The site on this target, a DUF4259 domain-containing protein from Bacillota, poses a problem of mixed chemistry. Its mostly helical surface sets small hydrophobic side chains among acidic, basic and amide groups, so a binder has to cover the nonpolar patches without stranding the polar groups beside them.

Target sequence: MGTWNAGIFDDDIALDIKAEFDDALAEGMTVKEATKQILESFEDVLEDDEESPIVYLALAALQLEKGEIQKNIKKKALQIIESEQGMERWEEAGAELLVQRKVILNELKRNLVQR

Starting design, a 68-residue minibinder: NNAIRELVRRFDEMLNFFQNRYEDLLESGASPEDLEEIERQMEAFEEAFMRELREEEERERRRRRRRQ

Predicted starting complex, target first:
């Protein structure tokens, strides 16, 4: 349907975010400007507590890749990881996928707390 | 399945243990080499756990087939 594996970008929404983020940077936007554009573009997704983690985790991963993590994005991503918000779809898919997701998110958490 | 749920519960406890050790080392100013060592230990644990989980899931599939 929209998610096919445990990775942060193994989801249609996350891939759309990555594409828009990359396009914004290619057009000359800063990481901060690209992030703002994505938060505005995906506002309806952000209103859904089960879907909003996809947006924040994708943004956190993208900002980390560019070495420009914003405090508000970092804080929200850590809150999501620590509260296990939005994990139901992997839990329903089975224990292996759930554990793989947990591994991936804890790695993201370690990278975030370094910054 | 109780066995699978218990494995995931144990995984959560160990993941939490390693994460807390990592954060403690980071706060204490541990060297990059020390942080890399704890990460290697975490990866080894994760690989071993995934093998154990897969083996238990295969055992459960065999048990289900016999009951059918």
């Amino acid at each position: 349907m929209g998610t096919w594996n445990a990775g942060i970008f193994d989801d249609d929404i996350a891939l759309d975010i990555k594409a828009e983020f990359d396009d914004a940077l290619a057009e000359g936007m800063t990481v901060k400007e690209a992030t703002k554009q994505i938060l505005e573009s995906f506002e309806d997704v952000l209103e859904d507590d089960e879907e909003s983690p996809i947006v924040y985790l994708a943004l956190a991963a993208l900002q980390l890749e560019k070495g420009e993590i914003q405090k508000n994005i970092k804080k929200k991503a850590l809150q999501i990881i620590e509260s296990e918000q939005g994990m139901e779809r992997w839990e329903e898919a089975g224990a292996e996928l759930l554990v793989q997701r947990k591994v991936i998110l804890n790695e993201l958490k370690r990278n975030l707390v370094q910054r | 399945n109780n066995a699978i749920r218990e494995l995931v519960r144990r995984f959560d406890e160990m993941l939490n243990f390693f994460q807390n050790r990592y954060e403690d080392l980071l706060e204490s100013g541990a060297s990059p080499e020390d942080l890399e060592e704890i990460e290697r230990q975490m990866e080894a644990f994760e690989e071993a756990f995934m093998r154990e989980l897969r083996e238990e899931e295969e055992r459960e599939r065999r048990r289900r087939r016999r009951r059918q």

The site runs from target Ala95 and Glu96, through Val99 and Val103, to Val113 and Gln114, with Lys102, Asn106, Lys109 and Arg110 along the way and Glu84 on a nearby loop. Two binder helices face it. Residues numbered up to 68 below are the binder's, and those from 84 onward are the target's. All structures and binding outcomes here come from computation, not measurement. Each design is made from, and compared with, the best so far, called the reference.

## Design 1

Phe11Leu+Tyr22Arg+Glu57Arg alters both binder helices. Phe11 rests against target Val99, Lys102 and Val103, Tyr22 lies on Arg110 and hydrogen-bonds to Gln114, and Glu57 sits near the like-charged Glu96. The design ranks lower than the start. The binder adopts a different pose, in which none of the new residues keeps a steady contact. Losing two aromatic rings may remove packing that holds the original arrangement.

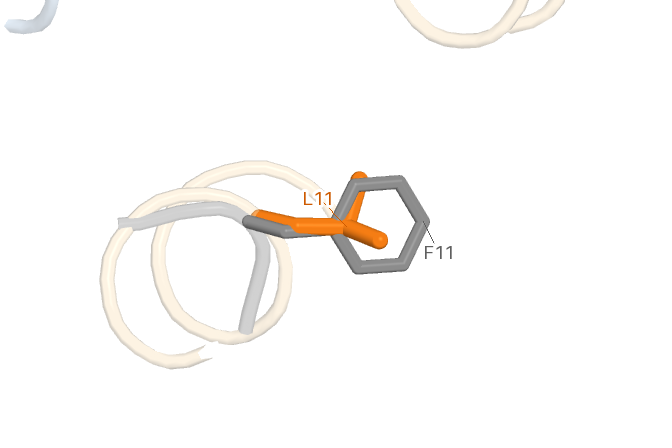
Phe11Leu, with the old binder laid onto the new pose, the old side chain gray and the new one orange; target residues, otherwise blue, are too distant to be drawn. Here and below, any dashes link polar atoms that lie close in one sampled model; the description keeps to bonds found in a majority of the models.

## Design 2

In Ile4Arg+Leu15Lys+Met42Leu, the outgoing Ile4 grazes target Ala95, Leu15 contacts Lys102 and Asn106, and Met42 lies against Arg110. Computed binding goes down. Arg4 has no lasting partner, Leu42 only brushes Asn106 and Arg110, and Lys15 keeps Asn106 but brings a positive charge close to Lys102. Repulsion and thinner packing are both plausible costs.

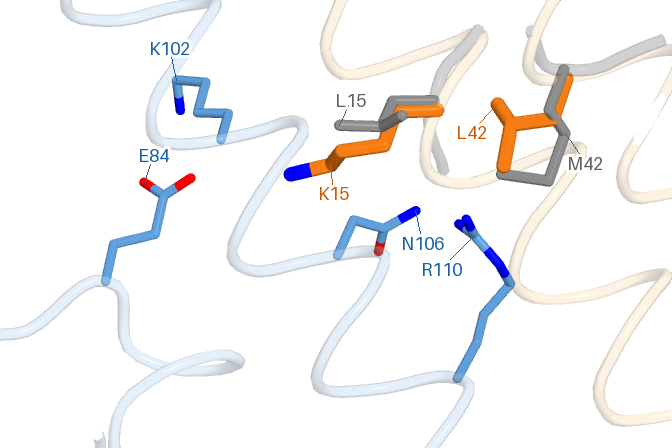
Leu15Lys and Met42Leu with target Glu84, Lys102, Asn106 and Arg110.

## Design 3

Val8Gln+Glu57His replaces a valine in light contact with target Ala95, Leu98 and Val99, and the glutamate near Glu96. By the model, this design is far less likely to bind, and it cannot be placed reliably on the target. A longer, polar side chain may fit poorly against that hydrophobic patch, though there are no contacts to confirm it.

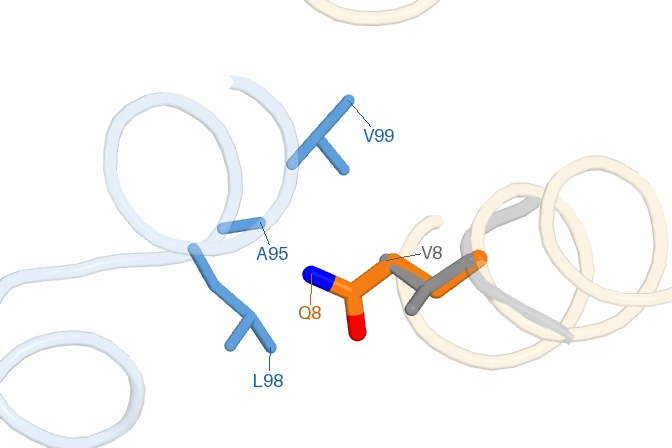
Val8Gln, laid onto the earlier design's pose, with target Ala95, Leu98 and Val99.

## Design 4

Leu15Tyr+Glu39Leu+Glu57Ala changes the leucine against target Lys102 and Asn106, the glutamate salt-bridged to Arg110, and the glutamate beside Glu96. Computed binding falls sharply, and no dependable pose emerges. Leucine cannot pair with Arg110 as a carboxylate does, and tyrosine may be too bulky at position 15; either could outweigh any relief of repulsion at position 57.

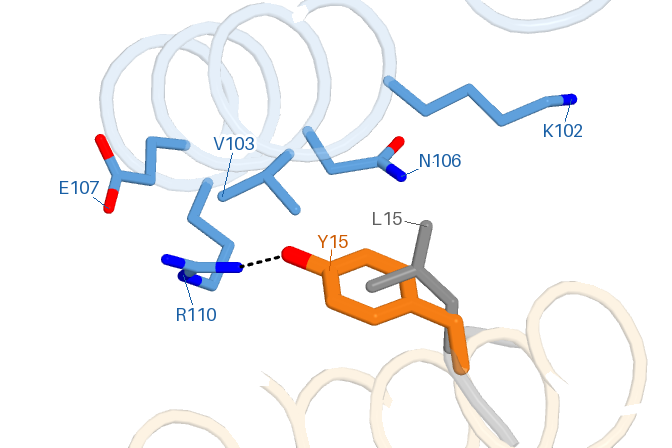
Leu15Tyr with target Lys102, Val103, Asn106, Glu107 and Arg110.

## Design 5

Gln19Asp+Tyr22Asp+Glu23Tyr falls on the first helix, where Gln19 contacts target Lys109 and Arg110, Tyr22 meets Arg110 and Gln114, and Glu23 forms a salt bridge with Lys109. It ranks far lower, with its placement uncertain. Although aspartates complement this basic stretch in charge, they are probably too short to replace the packing that is removed, and they tend to weaken helices.

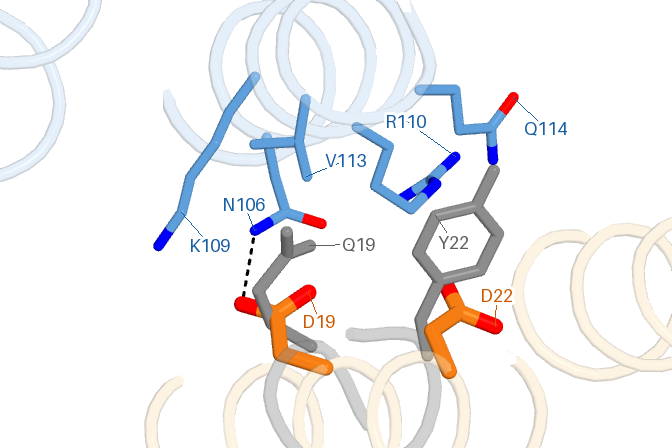
Gln19Asp and Tyr22Asp with target Asn106, Lys109, Arg110, Val113 and Gln114.

## Design 6

Leu15Gln+Glu46Gln puts amides where Leu15 touches target Lys102 and Asn106 and where Glu46 touches Val103. Computed binding goes up, and both edits enter the reference. Gln15 retains the Asn106 contact and adds a hydrogen bond to the backbone of Lys102, while Gln46 stays against Val103. The hydrogen bond may help, as may the lower cost of burying a neutral group beside valine, but the two effects are not separated.

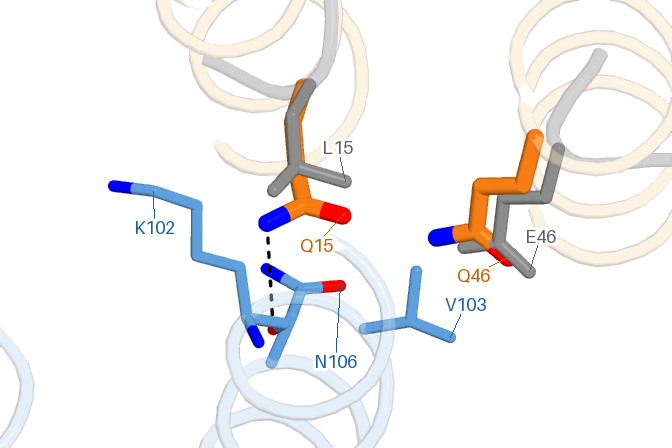
Leu15Gln and Glu46Gln with target Lys102, Val103 and Asn106.

## Design 7

Of the residues changed in Met14Glu+Tyr22Phe+Glu43Arg, only Tyr22 steadily engages the target, through Arg110 and a hydrogen bond to Gln114. The design ranks higher and becomes the reference, carrying all three edits forward. Phe22 lies against Arg110 and Gln114 without that bond, Glu14 and Arg43 stay off the interface, and Gln15 loses its bond to the Lys102 backbone. The contacts do not readily explain the gain, which might reflect ring packing or changes within the binder.

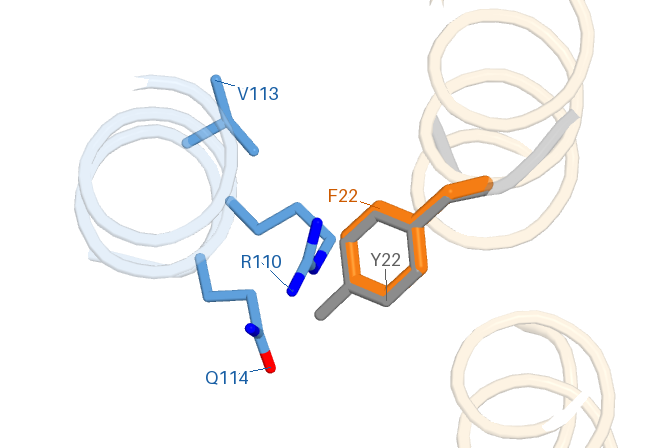
Tyr22Phe with target Arg110, Val113 and Gln114.

## Design 8

Glu23Ile+Glu39Asp+Met50Leu edits the salt-bridge partners of target Lys109 and Arg110, respectively, and a methionine covering Glu96 and Val99. Computed binding is about unchanged, so the reference stands. Ile23 only skims Lys109, Asp39 keeps its bridge, and Leu50 contacts Val99 and Gln100. Binder Gln19 shifts from Lys109 to Arg110 and bonds to the Asn106 backbone. The Lys109 bridge appears dispensable, or else compensated.

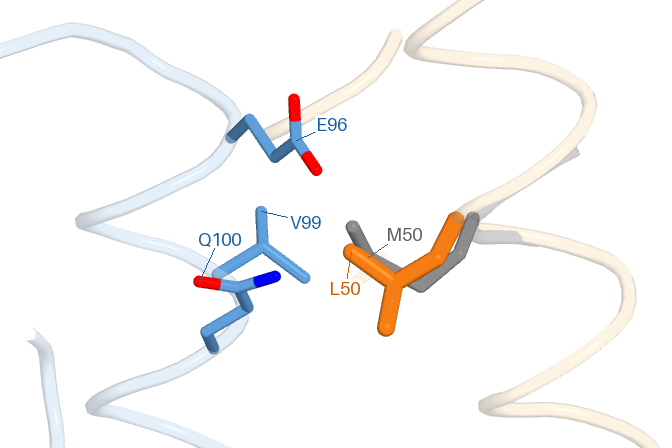
Met50Leu with target Glu96, Val99 and Gln100.

## Design 9

In Leu7Met+Glu39Asp, the original Leu7 has no persistent target contact, and Glu39 pairs with Arg110. The design ranks about level with the reference and is not kept. Met7 is likewise unengaged, and Asp39 preserves the salt bridge, suggesting that charge matters more than length at position 39.

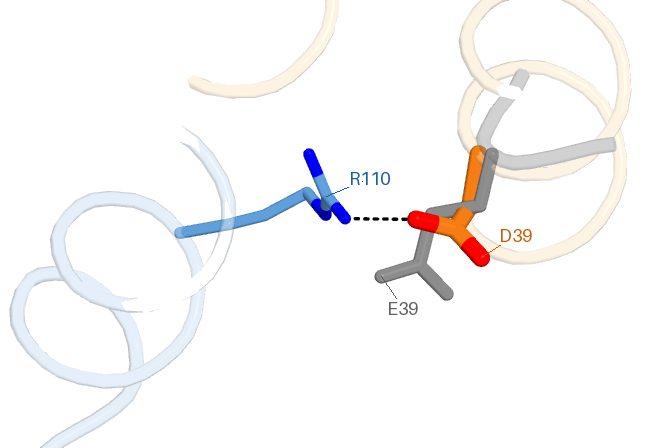
Glu39Asp with target Arg110.

## Design 10

Asp12Glu+Phe22Tyr+Leu53Met makes three conservative exchanges. Asp12 bridges to target Lys102 near the like-charged Glu84, Phe22 contacts Arg110 and Gln114, and Leu53 covers Ala95, Glu96 and Val99. The model finds binding much less likely. Glu12 keeps both charged neighbors, Tyr22 and Gln15 regain their earlier hydrogen bonds, and Met53 loses Val99. That lost packing may contribute, but the contacts poorly account for so large a drop.

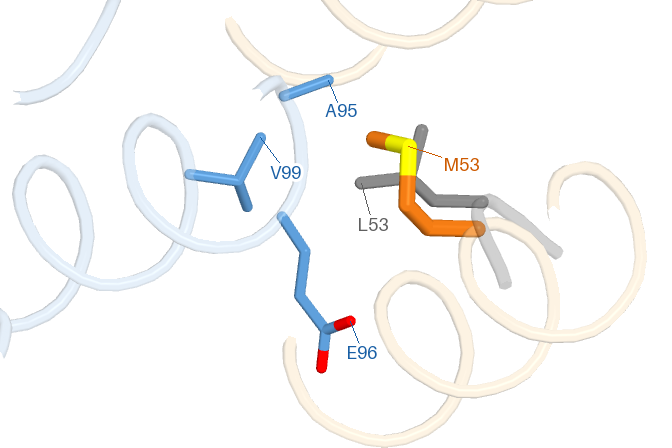
Leu53Met with target Ala95, Glu96 and Val99.

## Design 11

Gln19Pro+Glu23Trp+Glu57Ala replaces a glutamine that hydrogen-bonds to target Asn106 and touches Lys109, the glutamate paired with Lys109, and the one near Glu96. The result ranks far below the reference and yields no trustworthy pose. Proline is a likely contributor, since it lacks the backbone amide hydrogen that a continuous helix needs.

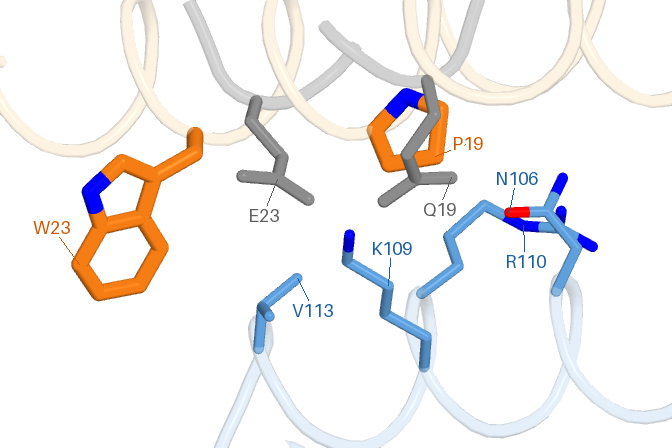
Gln19Pro and Glu23Trp with target Asn106, Lys109, Arg110 and Val113.

## Design 12

Glu23Trp+Arg54Asn changes two salt-bridging residues, Glu23 paired with target Lys109 and Arg54 lying against Glu96. Computed binding drops steeply. Trp23 spreads over Lys109, Arg110 and Val113, whereas Asn54 makes no stable contact. Binder Gln15 loses Asn106, and Gln19 moves its hydrogen bond from Asn106 to Arg110. Because design 8 tolerates losing the Lys109 bridge, the missing Glu96 bridge or the bulk of tryptophan is the likelier cause.

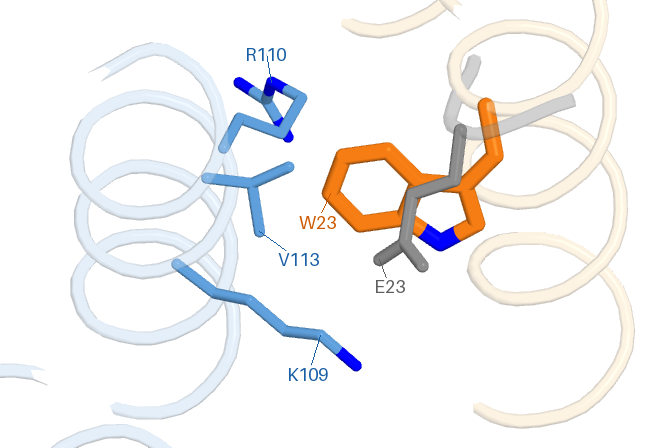
Glu23Trp with target Lys109, Arg110 and Val113.

## Design 13

Before Phe11Leu+Gln46Glu+Arg54Glu, Phe11 spans target Val99, Lys102 and Val103, Gln46 touches Val103, and Arg54 pairs with Glu96. This design ranks much lower. Leu11 no longer reaches Val103, Glu46 returns a charge to that valine's side, and Glu54 faces Glu96 with like charge. The Gln19 bond to Asn106 and the Glu23 bridge also disappear. Reduced hydrophobic cover and repulsion probably act together.

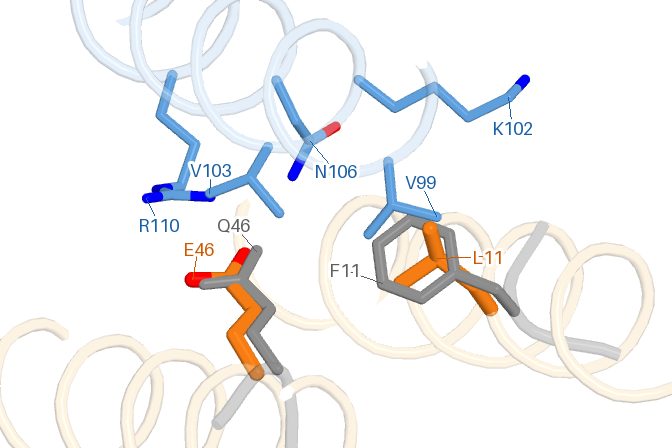
Phe11Leu and Gln46Glu with target Val99, Lys102, Val103, Asn106 and Arg110.

## Design 14

Glu23Ile+Met42Ile places isoleucines where Glu23 bridges to target Lys109 and Met42 rests on Arg110. By the model, binding is about as likely as before, and the reference is retained. Ile42 maintains the Arg110 contact, while Ile23 scarcely reaches Lys109. Binder Gln19 leaves Lys109 and gains hydrogen bonds to Arg110 and the Asn106 backbone, which may offset the lost bridge.

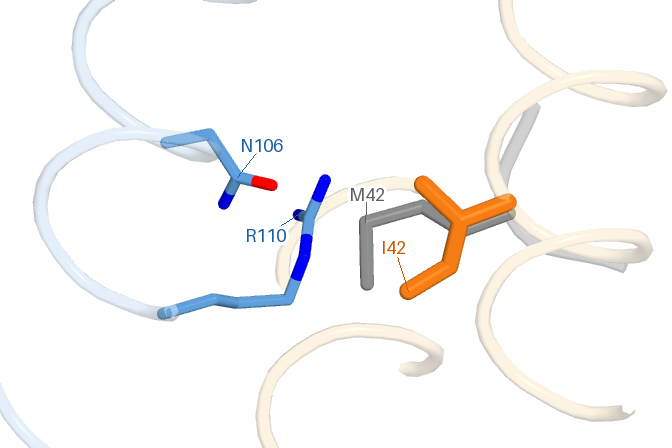
Met42Ile with target Asn106 and Arg110.

## Design 15

Glu23Tyr+Leu53Ala exchanges the partner of target Lys109 and the leucine over Ala95, Glu96 and Val99. Computed binding goes down. Tyr23 settles against Lys109 and Val113, while binder Leu26 loses Val113. Ala53 keeps Ala95 and Glu96, but both it and binder Phe49 lose Val99. Gln19 gains the same hydrogen bonds as in design 14, so the poorer cover of these valines seems the likely cost.

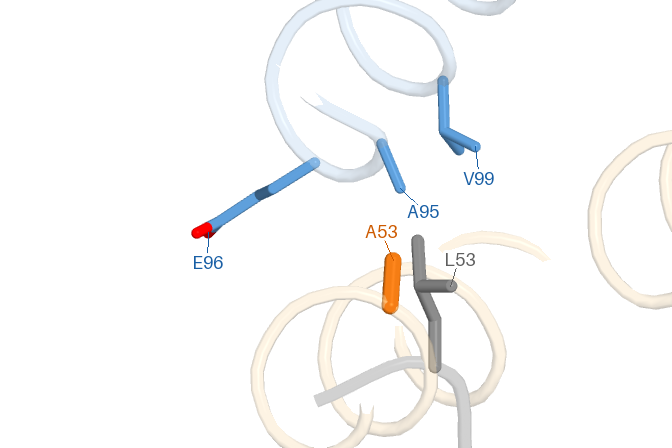
Leu53Ala with target Ala95, Glu96 and Val99.

## Design 16

Gln19Leu+Arg63Glu replaces the glutamine that bonds to target Asn106 and touches Lys109, along with an arginine outside the interface. The ranking is essentially unchanged, and neither edit is kept. Leu19 lies along Lys109 and Arg110, Glu63 has no regular partner, and binder Gln15 recovers its bond to the Lys102 backbone. Packing against the aliphatic stems of the basic residues may substitute for the polar contact at position 19.

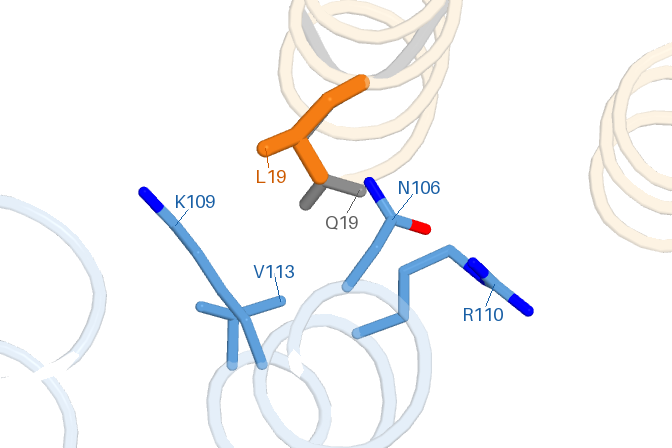
Gln19Leu with target Asn106, Lys109, Arg110 and Val113.

## Design 17

In Ile4Thr+Asp12Ser+Gln46Phe, the outgoing Ile4 brushes target Ala95, Asp12 pairs with Lys102 near Glu84, and Gln46 contacts Val103. The design ranks lower. Thr4 still brushes Ala95, Ser12 offers Lys102 a hydrogen bond in place of the salt bridge, and Phe46 covers Val99 and Val103. Binder Leu53 and Arg54 lose their packing against Val99 and Glu96, respectively. The ring may displace useful neighbors, and the lost charge pair may add to the cost.

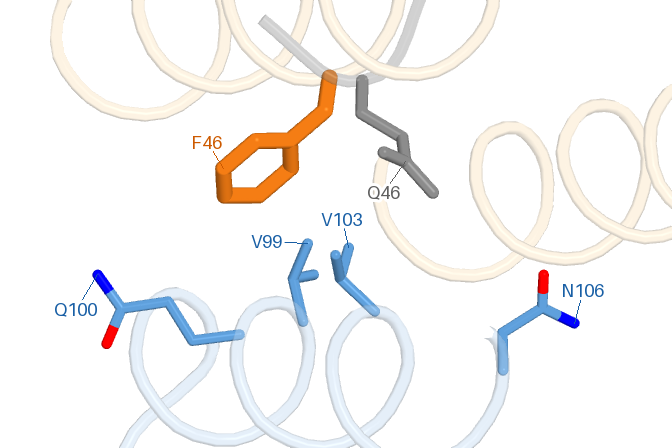
Gln46Phe with target Val99, Gln100, Val103 and Asn106.

## Overall result

The best design is design 7, which carries Met14Glu+Leu15Gln+Tyr22Phe+Glu43Arg+Glu46Gln relative to the start. It ranks far higher than the starting design, and its interface is predicted with confidence.

Final sequence: NNAIRELVRRFDEEQNFFQNRFEDLLESGASPEDLEEIERQMRAFQEAFMRELREEEERERRRRRRRQ

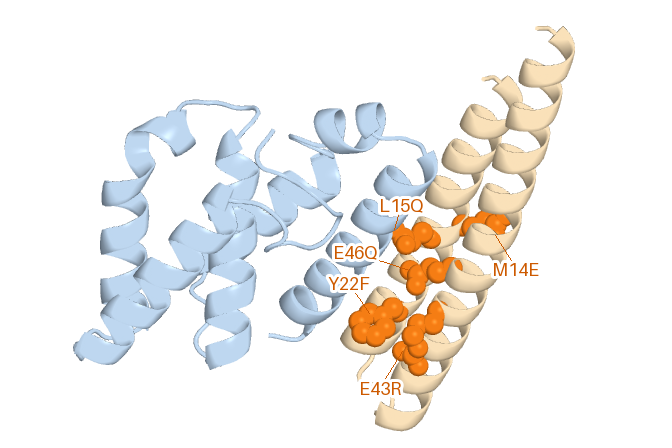
The whole final complex, with the target pale blue, the binder pale orange and the side chains that differ from the start as orange spheres.

The predictions favor a binder that covers the target's valines with hydrophobic side chains and sets matching charges around them, although every design combines edits, so single-position preferences are inferences. Binder Phe11, Phe49, Met50 and Leu53 carry the patch around target Val99 and Val103, while Phe22, Leu26 and Met42 cover Arg110, Val113 and Gln114. Leucine at 50 and isoleucine at 42 appear acceptable. The favored charges are Arg54 opposite Glu96, Asp12 opposite Lys102, and either acid at 39 opposite Arg110. Neutral glutamines suit positions 15 and 46, position 19 accepts glutamine or leucine, and position 23 accepts glutamate or isoleucine.

The predictions disfavor designs that remove the rings at 11 or 22, withdraw position 53 from Val99, replace Arg54, place lysine beside Lys102, or put proline in the first helix. Designs with a large aromatic at 23 or 46, or glutamine at 8, also rank lower, as does every design that replaces Glu57, despite its like-charged neighbor. In these models, added hydrogen bonds or contacts do not by themselves raise computed binding, and keeping the hydrophobic cover intact appears to matter more.